# Mutating a nanobody against a VOC domain-containing protein

The target is a VOC domain-containing protein from Virgisporangium: MTVTRMYPRLVVSDARAAMAFYEKAFGAGVGEVFTDNSGKVVHAEVSFGSAGVIGVKDQGDGDEPVSVIMALEVADPDGVAAAMEAGGATVIYPIDDHEYGRGGRLRDPWGIQWMLMRP

The starting nanobody, numbered sequentially along its chain, is: QVQLVESGGGLVQAGGSLRLSCAASGFTISNVYMAWYRQAPGKEREWVAAIFAFGGITKYADSVKGRFTISRDNAKNTVYLQMNSLKPEDTAVYYCYVLYAKQYWGQGTQVTVSA

Structure prediction before any mutation:
């Protein structure tokens, strides 16, 4: 038995705003949103190309935000961190040189943590 | 590099069927959002059907539900749009679309449905 795919689905208080943040901060592609009758986003996708795809949805219907640390390998962690801060993220660990290389960690406005690492 | 090449368009009588193909290269279609859009003369491009990265879930515009089916063949790296019960209102250039780090479009294929 083999897992053939794995995708995180992020549950946030405002999926449209979160996707706009991820597009700007990470240079990711953002897709069409799909809503229920009340206009709540039940599914949308954010593409990092060959690196993968994540799902984003509004909280509700038994789905609540949970704490998670998403790790991104990026060529320019300083630049990404600056873009995240400009979008309202807070710094958990500033970008610095560590045993694993240059990186840090930030929390986005919806509470998702993003660890940034230079590959 | 990402490329999308549509084919299968043509002239068909109302009530007829066509199958459009979108051959993809530069990425593997099994894990990406892909869609068909169409644009009639003098109108804005409109979304028609999509297949999502997640679970391969398919969604359709209300105007085509029950008549059109999107599918993919991962072995051929190709997405299809089976169009049945065609109406003159379906006349348009049909575009293949992929979300893969950014948006990519094919060159389009003409579908003309005569009364």
């Amino acid at each position: 038995m083999t897992v053939t795919r794995m995708y995180p689905r992020l549950v946030v208080s405002d999926a449209r705003a979160a996707m706009a943040f991820y597009e700007k901060a990470f240079g990711a592609g953002v897709g069409e949103v799909f809503t229920d009758n009340s206009g709540k986003v039940v599914h949308a996708e954010v593409s990092f190309g060959s690196a993968g795809v994540i799902g984003v949805k509004d909280q509700g219907d038994g789905d609540e935000p949970v704490s998670v640390i998403m790790a991104l390998e990026v060529a320019d962690p300083d630049g990404v961190a600056a873009a995240m801060e400009a979008g309202g993220a807070t710094v958990i660990y500033p970008i610095d040189d560590h045993e694993y290389g240059r990186g840090g960690r930030l929390r986005d406005p919806w509470g998702i943590q993003w660890m940034l690492m230079r590959p | 590099q990402v490329q999308l090449v549509e084919s299968g368009g043509g002239l068909v009588q109302a009530g007829g069927s066509l199958r459009l193909s979108c051959a993809a290269s530069g990425f593997t279609i099994s894990n990406v959002y892909m869609a068909w859009y169409r644009q009639a003369p003098g109108k804005e491009r409109e979304w028609v059907a999509a297949i999502f990265a997640f679970g391969g879930i398919t969604k359709y515009a209300d105007s085509v539900k029950g008549r059109f089916t999107i599918s993919r063949d991962n072995a051929k790296n190709t997405v299809y749009l089976q169009m049945n019960s065609l109406k003159p209102e379906d006349t348009a250039v049909y575009y293949c679309y992929v979300l893969y780090a950014k948006q990519y479009w094919g060159q389009g294929t003409q579908v003309t449905v005569s009364a």

All structures and binding effects described here are model predictions, not experimental findings.

## F54I + A101S

In the binder's CDR2, F54 lies against target Y7, R9, H43, E45 and V53 to G55. In CDR3, the backbone of A101 hydrogen-bonds to target G29 and S47.

Scoring this mutant suggests far poorer binding than that of the parent, here the starting design. No reliable pose emerges, so the contacts cannot show whether the smaller side chain, the added hydroxyl or their combination is responsible.

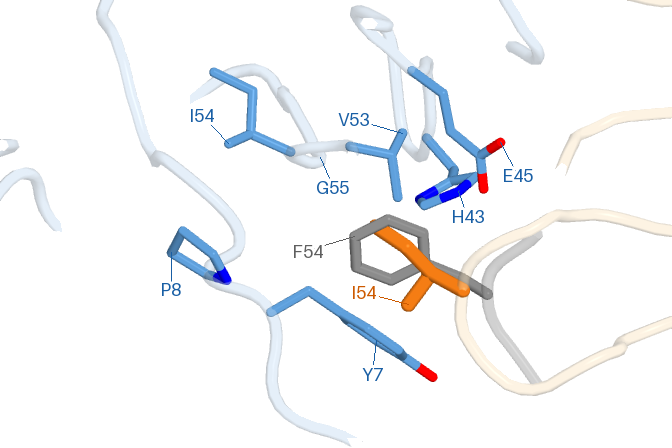
F54I beside target Y7, H43, E45 and V53, with the old side chain gray, the new one orange and target residues blue. These views use one predicted model apiece and draw its polar contacts as dashes; the text goes by what most predictions agree on, which may be fewer bonds.

## F52M + A101F

The binder's F52, in CDR2, rests against target F34, H43 and E45, while A101 holds its backbone close to target G29 and S47.

With these mutations, predicted affinity falls sharply, and the binder's placement becomes uncertain. A phenyl ring may be too large where the chains approach so closely, although the flexible methionine could also contribute.

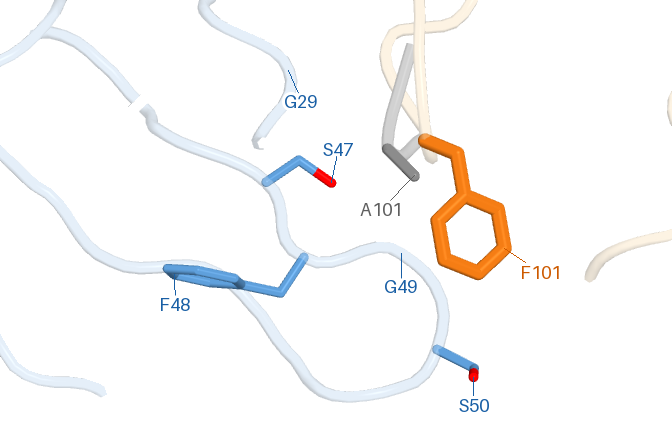
A101F near target G29 and S47 to S50.

## N31K + L99F

N31, in the binder's CDR1, touches and hydrogen-bonds to target R5. L99, in CDR3, sits against target G29, V30 and S47.

The predicted effect on binding, judged against the parent, is a large reduction, with no dependable pose. Lysine would bring a positive charge toward an arginine, and phenylalanine may crowd the target backbone. Either could account for the loss.

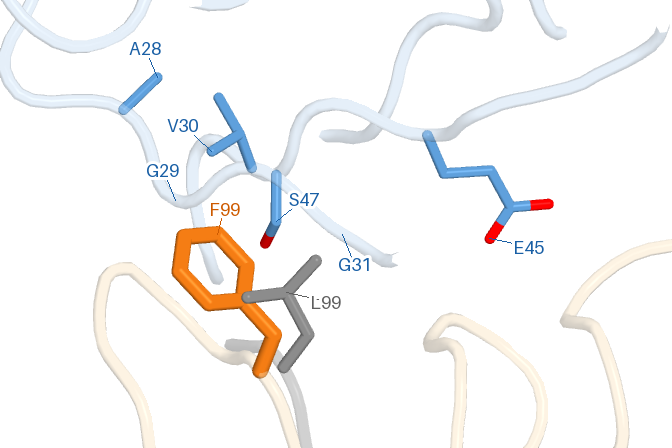
L99F laid onto the parent's pose, near target G29, V30 and S47.

## Y100S + Q103S

Both mutations lie in CDR3. The binder's Y100 covers target G49 and S50 and hydrogen-bonds to the S50 backbone, whereas Q103 only grazes target V30.

Scoring the pair suggests much weaker binding, and the complex cannot be modelled with confidence. Losing the tyrosine is the likelier cause, since serine cannot cover the same surface, but the mutations are not tested separately.

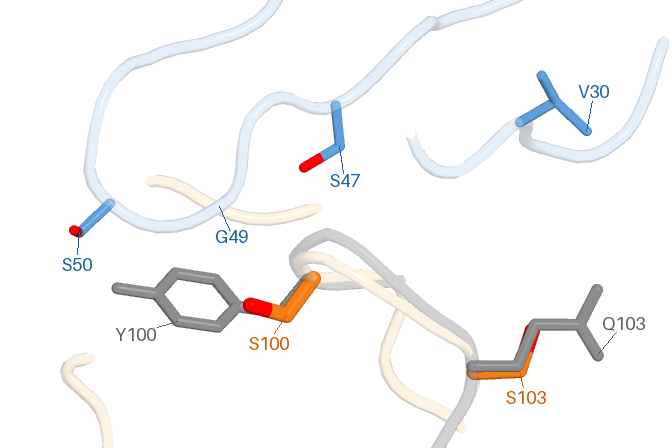
Y100S + Q103S with target V30, S47, G49 and S50.

## F52Y + F54Y

Each mutation adds a hydroxyl to a CDR2 ring. The binder's F52 and F54 both contact target H43 and E45, with F52 also reaching F34 and F54 reaching Y7 and V53.

With the two tyrosines, expected affinity drops steeply and no convincing pose remains. A hydroxyl needs both room and a hydrogen-bond partner, which one or both sites may lack.

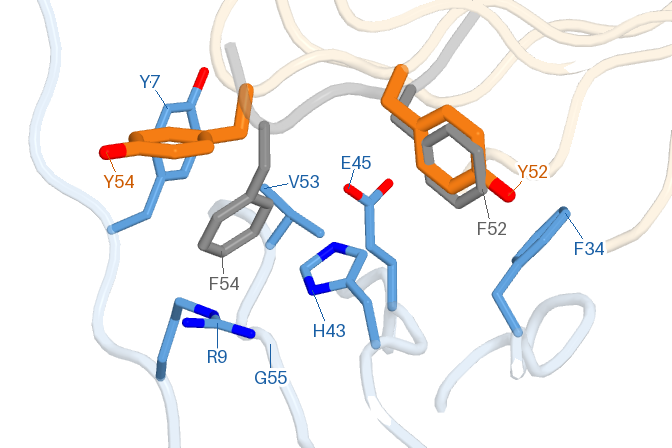
F52Y + F54Y laid onto the parent's pose, among target Y7, F34, H43, E45 and V53.

## L99N + A101N

The binder's L99 and A101 both meet target G29 and S47, the first by packing and the second through backbone hydrogen bonds.

The modelled effect on binding is a large reduction, and the arrangement of the chains is unresolved. Burying amides in this close contact may cost more in lost hydration than new bonds can repay.

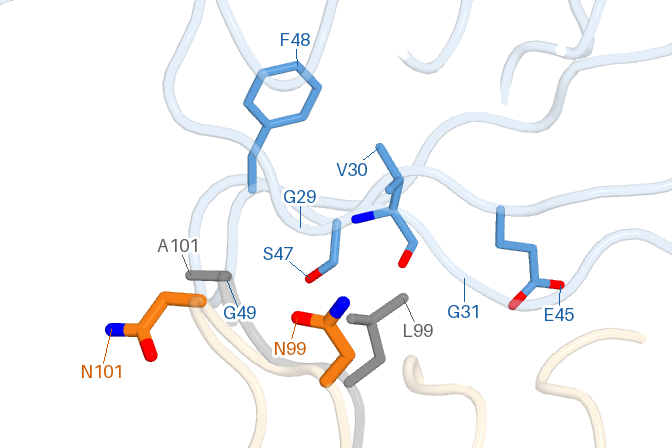
L99N + A101N laid onto the parent's pose, near target G29, V30 and S47.

## F54M + L99N

This mutant replaces the binder's F54, next to target Y7, H43 and V53, and L99, next to target G29 and V30.

Scoring it suggests poorer binding, again without a trustworthy pose. L99N has now appeared in two weaker mutants, which casts suspicion on an amide there without clearing methionine at 54.

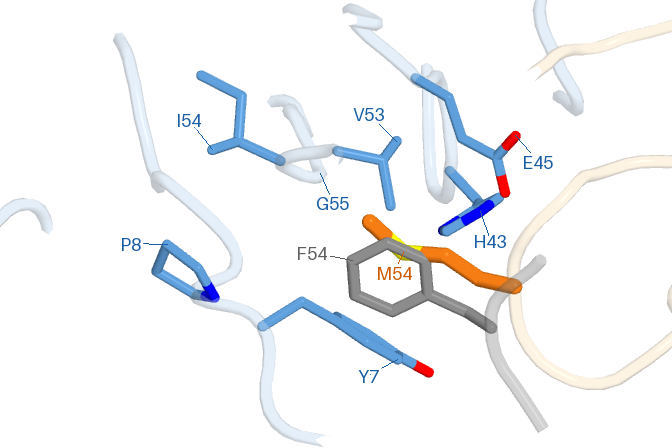
F54M near target Y7, H43, E45 and V53.

## F52T + F54I

Both CDR2 phenylalanines, which together span the target surface from F34 across H43 and E45 to V53, become smaller, β-branched residues.

With this pair, predicted affinity rises, and the mutant becomes the parent. T52 only brushes target F34, H43 and E45. I54 gives up target R9, I54 and G55 but retains Y7, H43, E45, V53 and the backbone hydrogen bond to E45. The binder's framework W47 gains contact with target E32.

A slimmer loop may let the binder settle more closely. F54I also appears in the weaker F54I + A101S mutant, so its accompanying residues evidently matter.

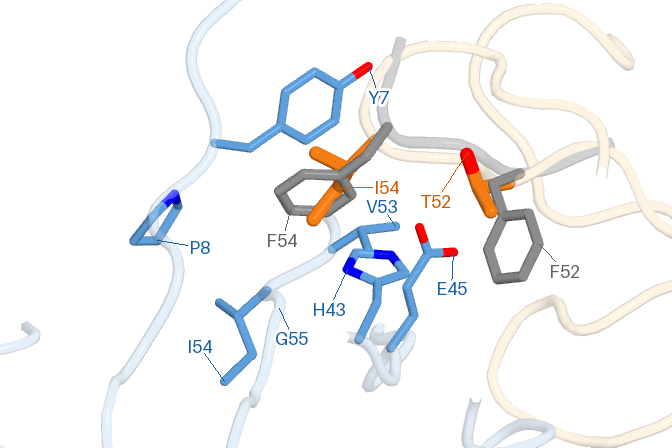
F52T + F54I with target Y7, H43, E45 and V53.

## L99A + A101S

In the new parent, the binder's CDR3 still carries L99, originally against target G29, V30 and S47, and A101, whose backbone bonds to G29 and S47.

The computed effect on binding is an improvement, and both mutations are carried forward. A99 retains G29 and V30 and forms a backbone hydrogen bond to target S47, while S101 makes only glancing contacts. The binder's Y100 loses its packing against target S50, but Y33 gains target G31 and E32, including a hydrogen bond to the E32 backbone.

Removing leucine's bulk plausibly lets the interface close up. Both mutations of the first mutant are now in the parent, so neither is prohibitive in itself.

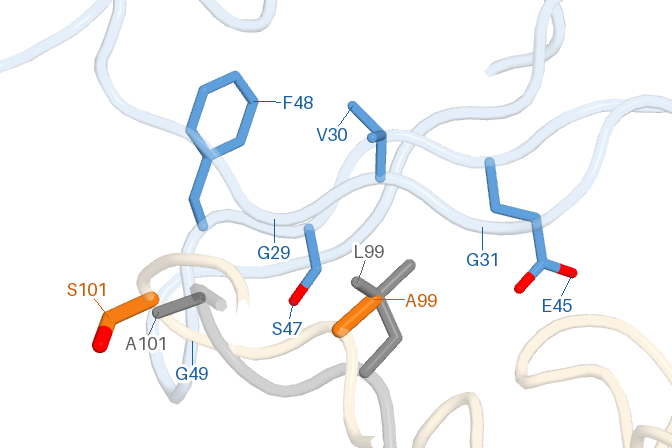
L99A + A101S near target G29, V30 and S47 to G49.

## N31D + Y33F

In the binder's CDR1, N31 hydrogen-bonds to target R5. Y33 lies along target G31, E32 and F34 and bonds to the E32 backbone.

Scoring these mutations suggests essentially unchanged binding, so the parent stays. D31 forms a salt bridge with R5, while F33 keeps the ring contacts but loses the hydrogen bond. A gain and a loss may cancel, or both may be small.

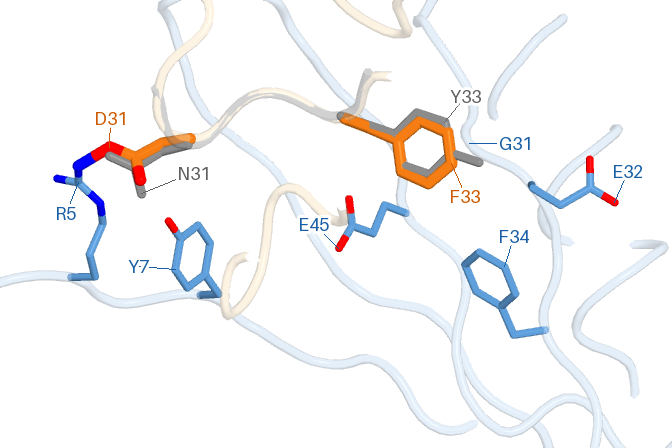
N31D + Y33F with target R5, G31, E32 and F34.

## A50S + A53Y

Within the binder's CDR2, A50 has only a slight contact with target F34. A53 touches target V53 and hydrogen-bonds through its backbone to E45.

With these mutations, modelled affinity falls greatly, leaving no credible pose. Tyrosine may not fit where alanine lies against the target's strands, though a contribution from serine cannot be excluded.

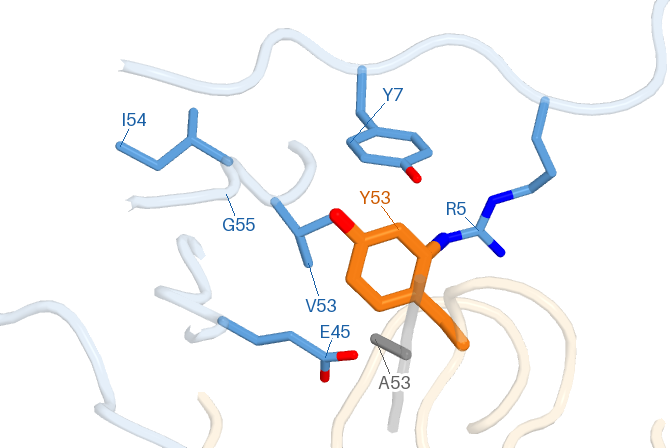
A53Y near target R5, Y7, E45 and V53.

## Y97W + Q103F

In the parent's CDR3, Y97 hydrogen-bonds to the backbone of target V30. Q103 now rests against V30 and hydrogen-bonds to E23, on a target helix.

The expected effect on binding is a large reduction, and the binder cannot be placed reliably. Tryptophan removes the bonding hydroxyl, and both new rings may be awkward to fit beside the V30 loop.

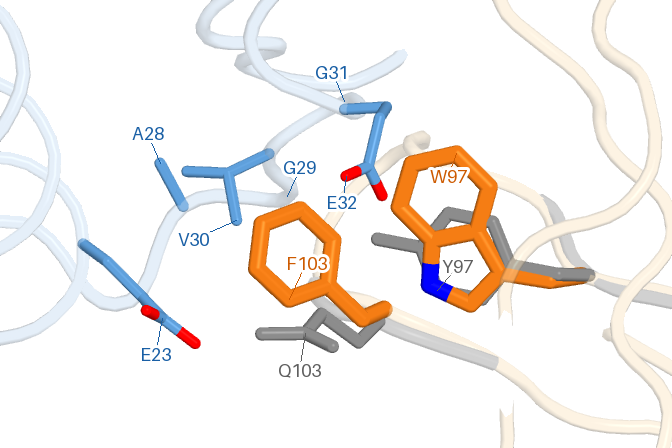
Y97W + Q103F laid onto the parent's pose, near target E23 and A28 to E32.

## Y97R + K102R

These CDR3 mutations replace the binder's Y97, bonded to the target V30 backbone, and K102, which skims target G27 to G29.

Scoring the mutant suggests far weaker binding, with an uncertain pose. K102R conserves charge at a marginal contact, so Y97R is the stronger suspect. A flexible arginine may not reproduce the tyrosine's well-positioned hydrogen bond.

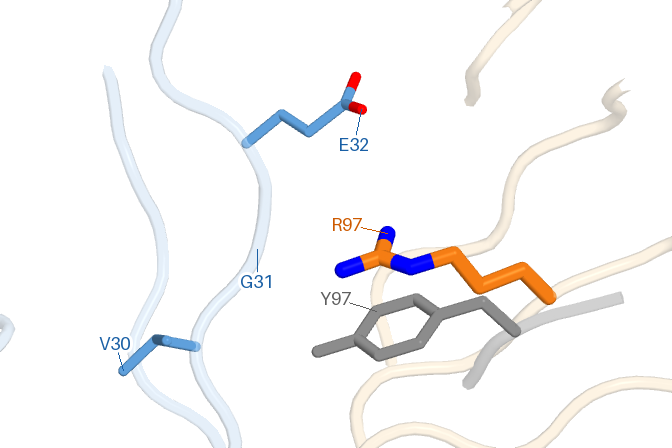
Y97R beside target V30, G31 and E32.

## S101D + Q103M

The binder's S101 lightly touches target G27 to G29 and S47 to G49, while Q103 contacts target V30 and bonds to E23.

With these mutations, computed affinity rises, and this mutant becomes the parent. M103 exchanges the hydrogen bond for packing against target E23 and G29, where its flexible, nonpolar chain may fit well. D101 remains as peripheral as serine, so the contacts reveal no role for its charge. Neither mutation can be credited alone.

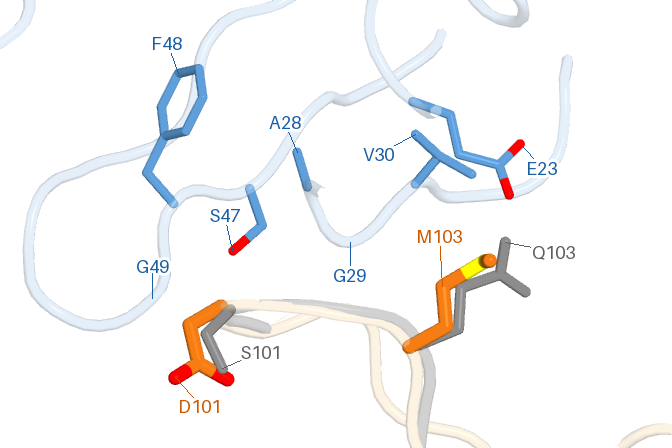
S101D + Q103M with target E23, G29, V30 and S47 to G49.

## I54V + Y97K

The binder's I54 contacts target Y7, H43, E45 and V53, and Y97 bonds to the target V30 backbone.

The predicted effect on binding is a reduction, so the parent is retained. V54 keeps Y7 and E45 but loses H43 and V53. K97 trades the backbone bond for a salt bridge with target E32. Elsewhere, the binder's Y33 gains a hydrogen bond to E32, and M103 loses target E23. The new polar interactions apparently fail to offset the lost packing and backbone bond.

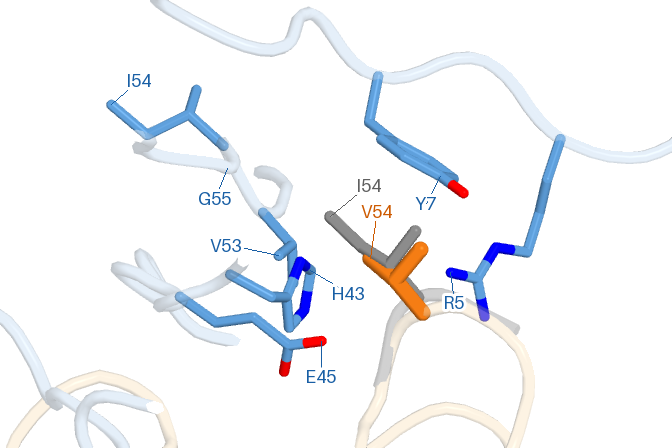
I54V near target Y7, H43, E45 and V53.

## T52Y + I54R

In CDR2, the binder's T52 makes slight contact with target F34, H43 and E45, beside I54, which reaches target Y7 and V53.

Scoring this pair suggests much poorer binding. Y52 lies against F34, H43 and E45 and bonds to the target E32 backbone, but R54 loses V53 and approaches the like-charged target R9. The binder's Y33 and W47 lose target F34, and A53 loses V53 while gaining a backbone bond to target R5. Repulsion and added bulk probably displace neighbouring contacts.

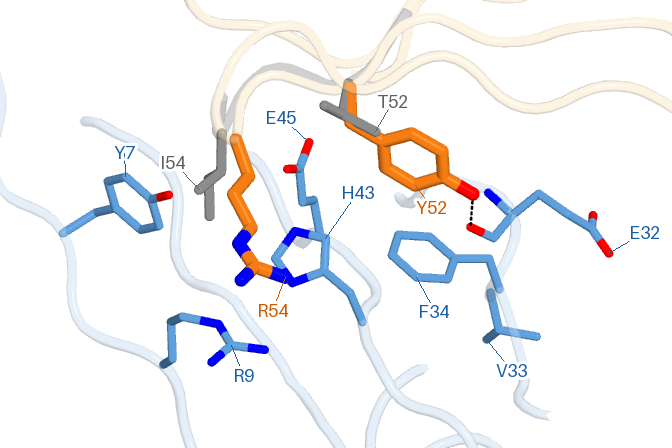
T52Y + I54R among target Y7, R9, F34, H43 and E45.

## The resulting design

The best design carries F52T + F54I + L99A + A101D + Q103M. It has a confidently modelled interface and is predicted to bind far better than the starting nanobody.

Its sequence is: QVQLVESGGGLVQAGGSLRLSCAASGFTISNVYMAWYRQAPGKEREWVAAITAIGGITKYADSVKGRFTISRDNAKNTVYLQMNSLKPEDTAVYYCYVAYDKMYWGQGTQVTVSA

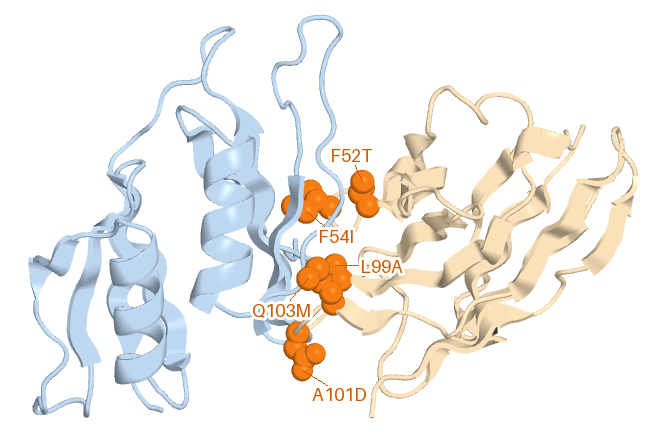
The final complex, with the target pale blue, the binder pale orange and the mutated side chains as orange spheres.

## What this target wants from a binder

The predictions favor compact side chains where the binder approaches the target's backbone, although paired mutations leave individual contributions uncertain. In CDR2, this means threonine at 52, alanine at 53 and isoleucine at 54, which reaches target Y7, H43 and V53 while the loop's backbone bonds to E45. In CDR3, it means alanine at 99 beside target G29, V30 and S47, with methionine at 103 against E23 and a small polar or acidic residue tolerated at 101.

The favored design also keeps the binder's Y97 and Y100 bonded to the target backbone at V30 and S50. Binder Y33, Y37, W47 and K59 engage the target's G31 to F34 loop, and asparagine or aspartate at 31 pairs with target R5.

The predictions argue against mutants that add aromatic bulk at 52, 53, 99 or 101, put an amide at 99, replace Y97 or Y100, or bring positive charge toward target R5 or R9. A new salt bridge is no assurance of better predicted binding; close fit appears to matter more.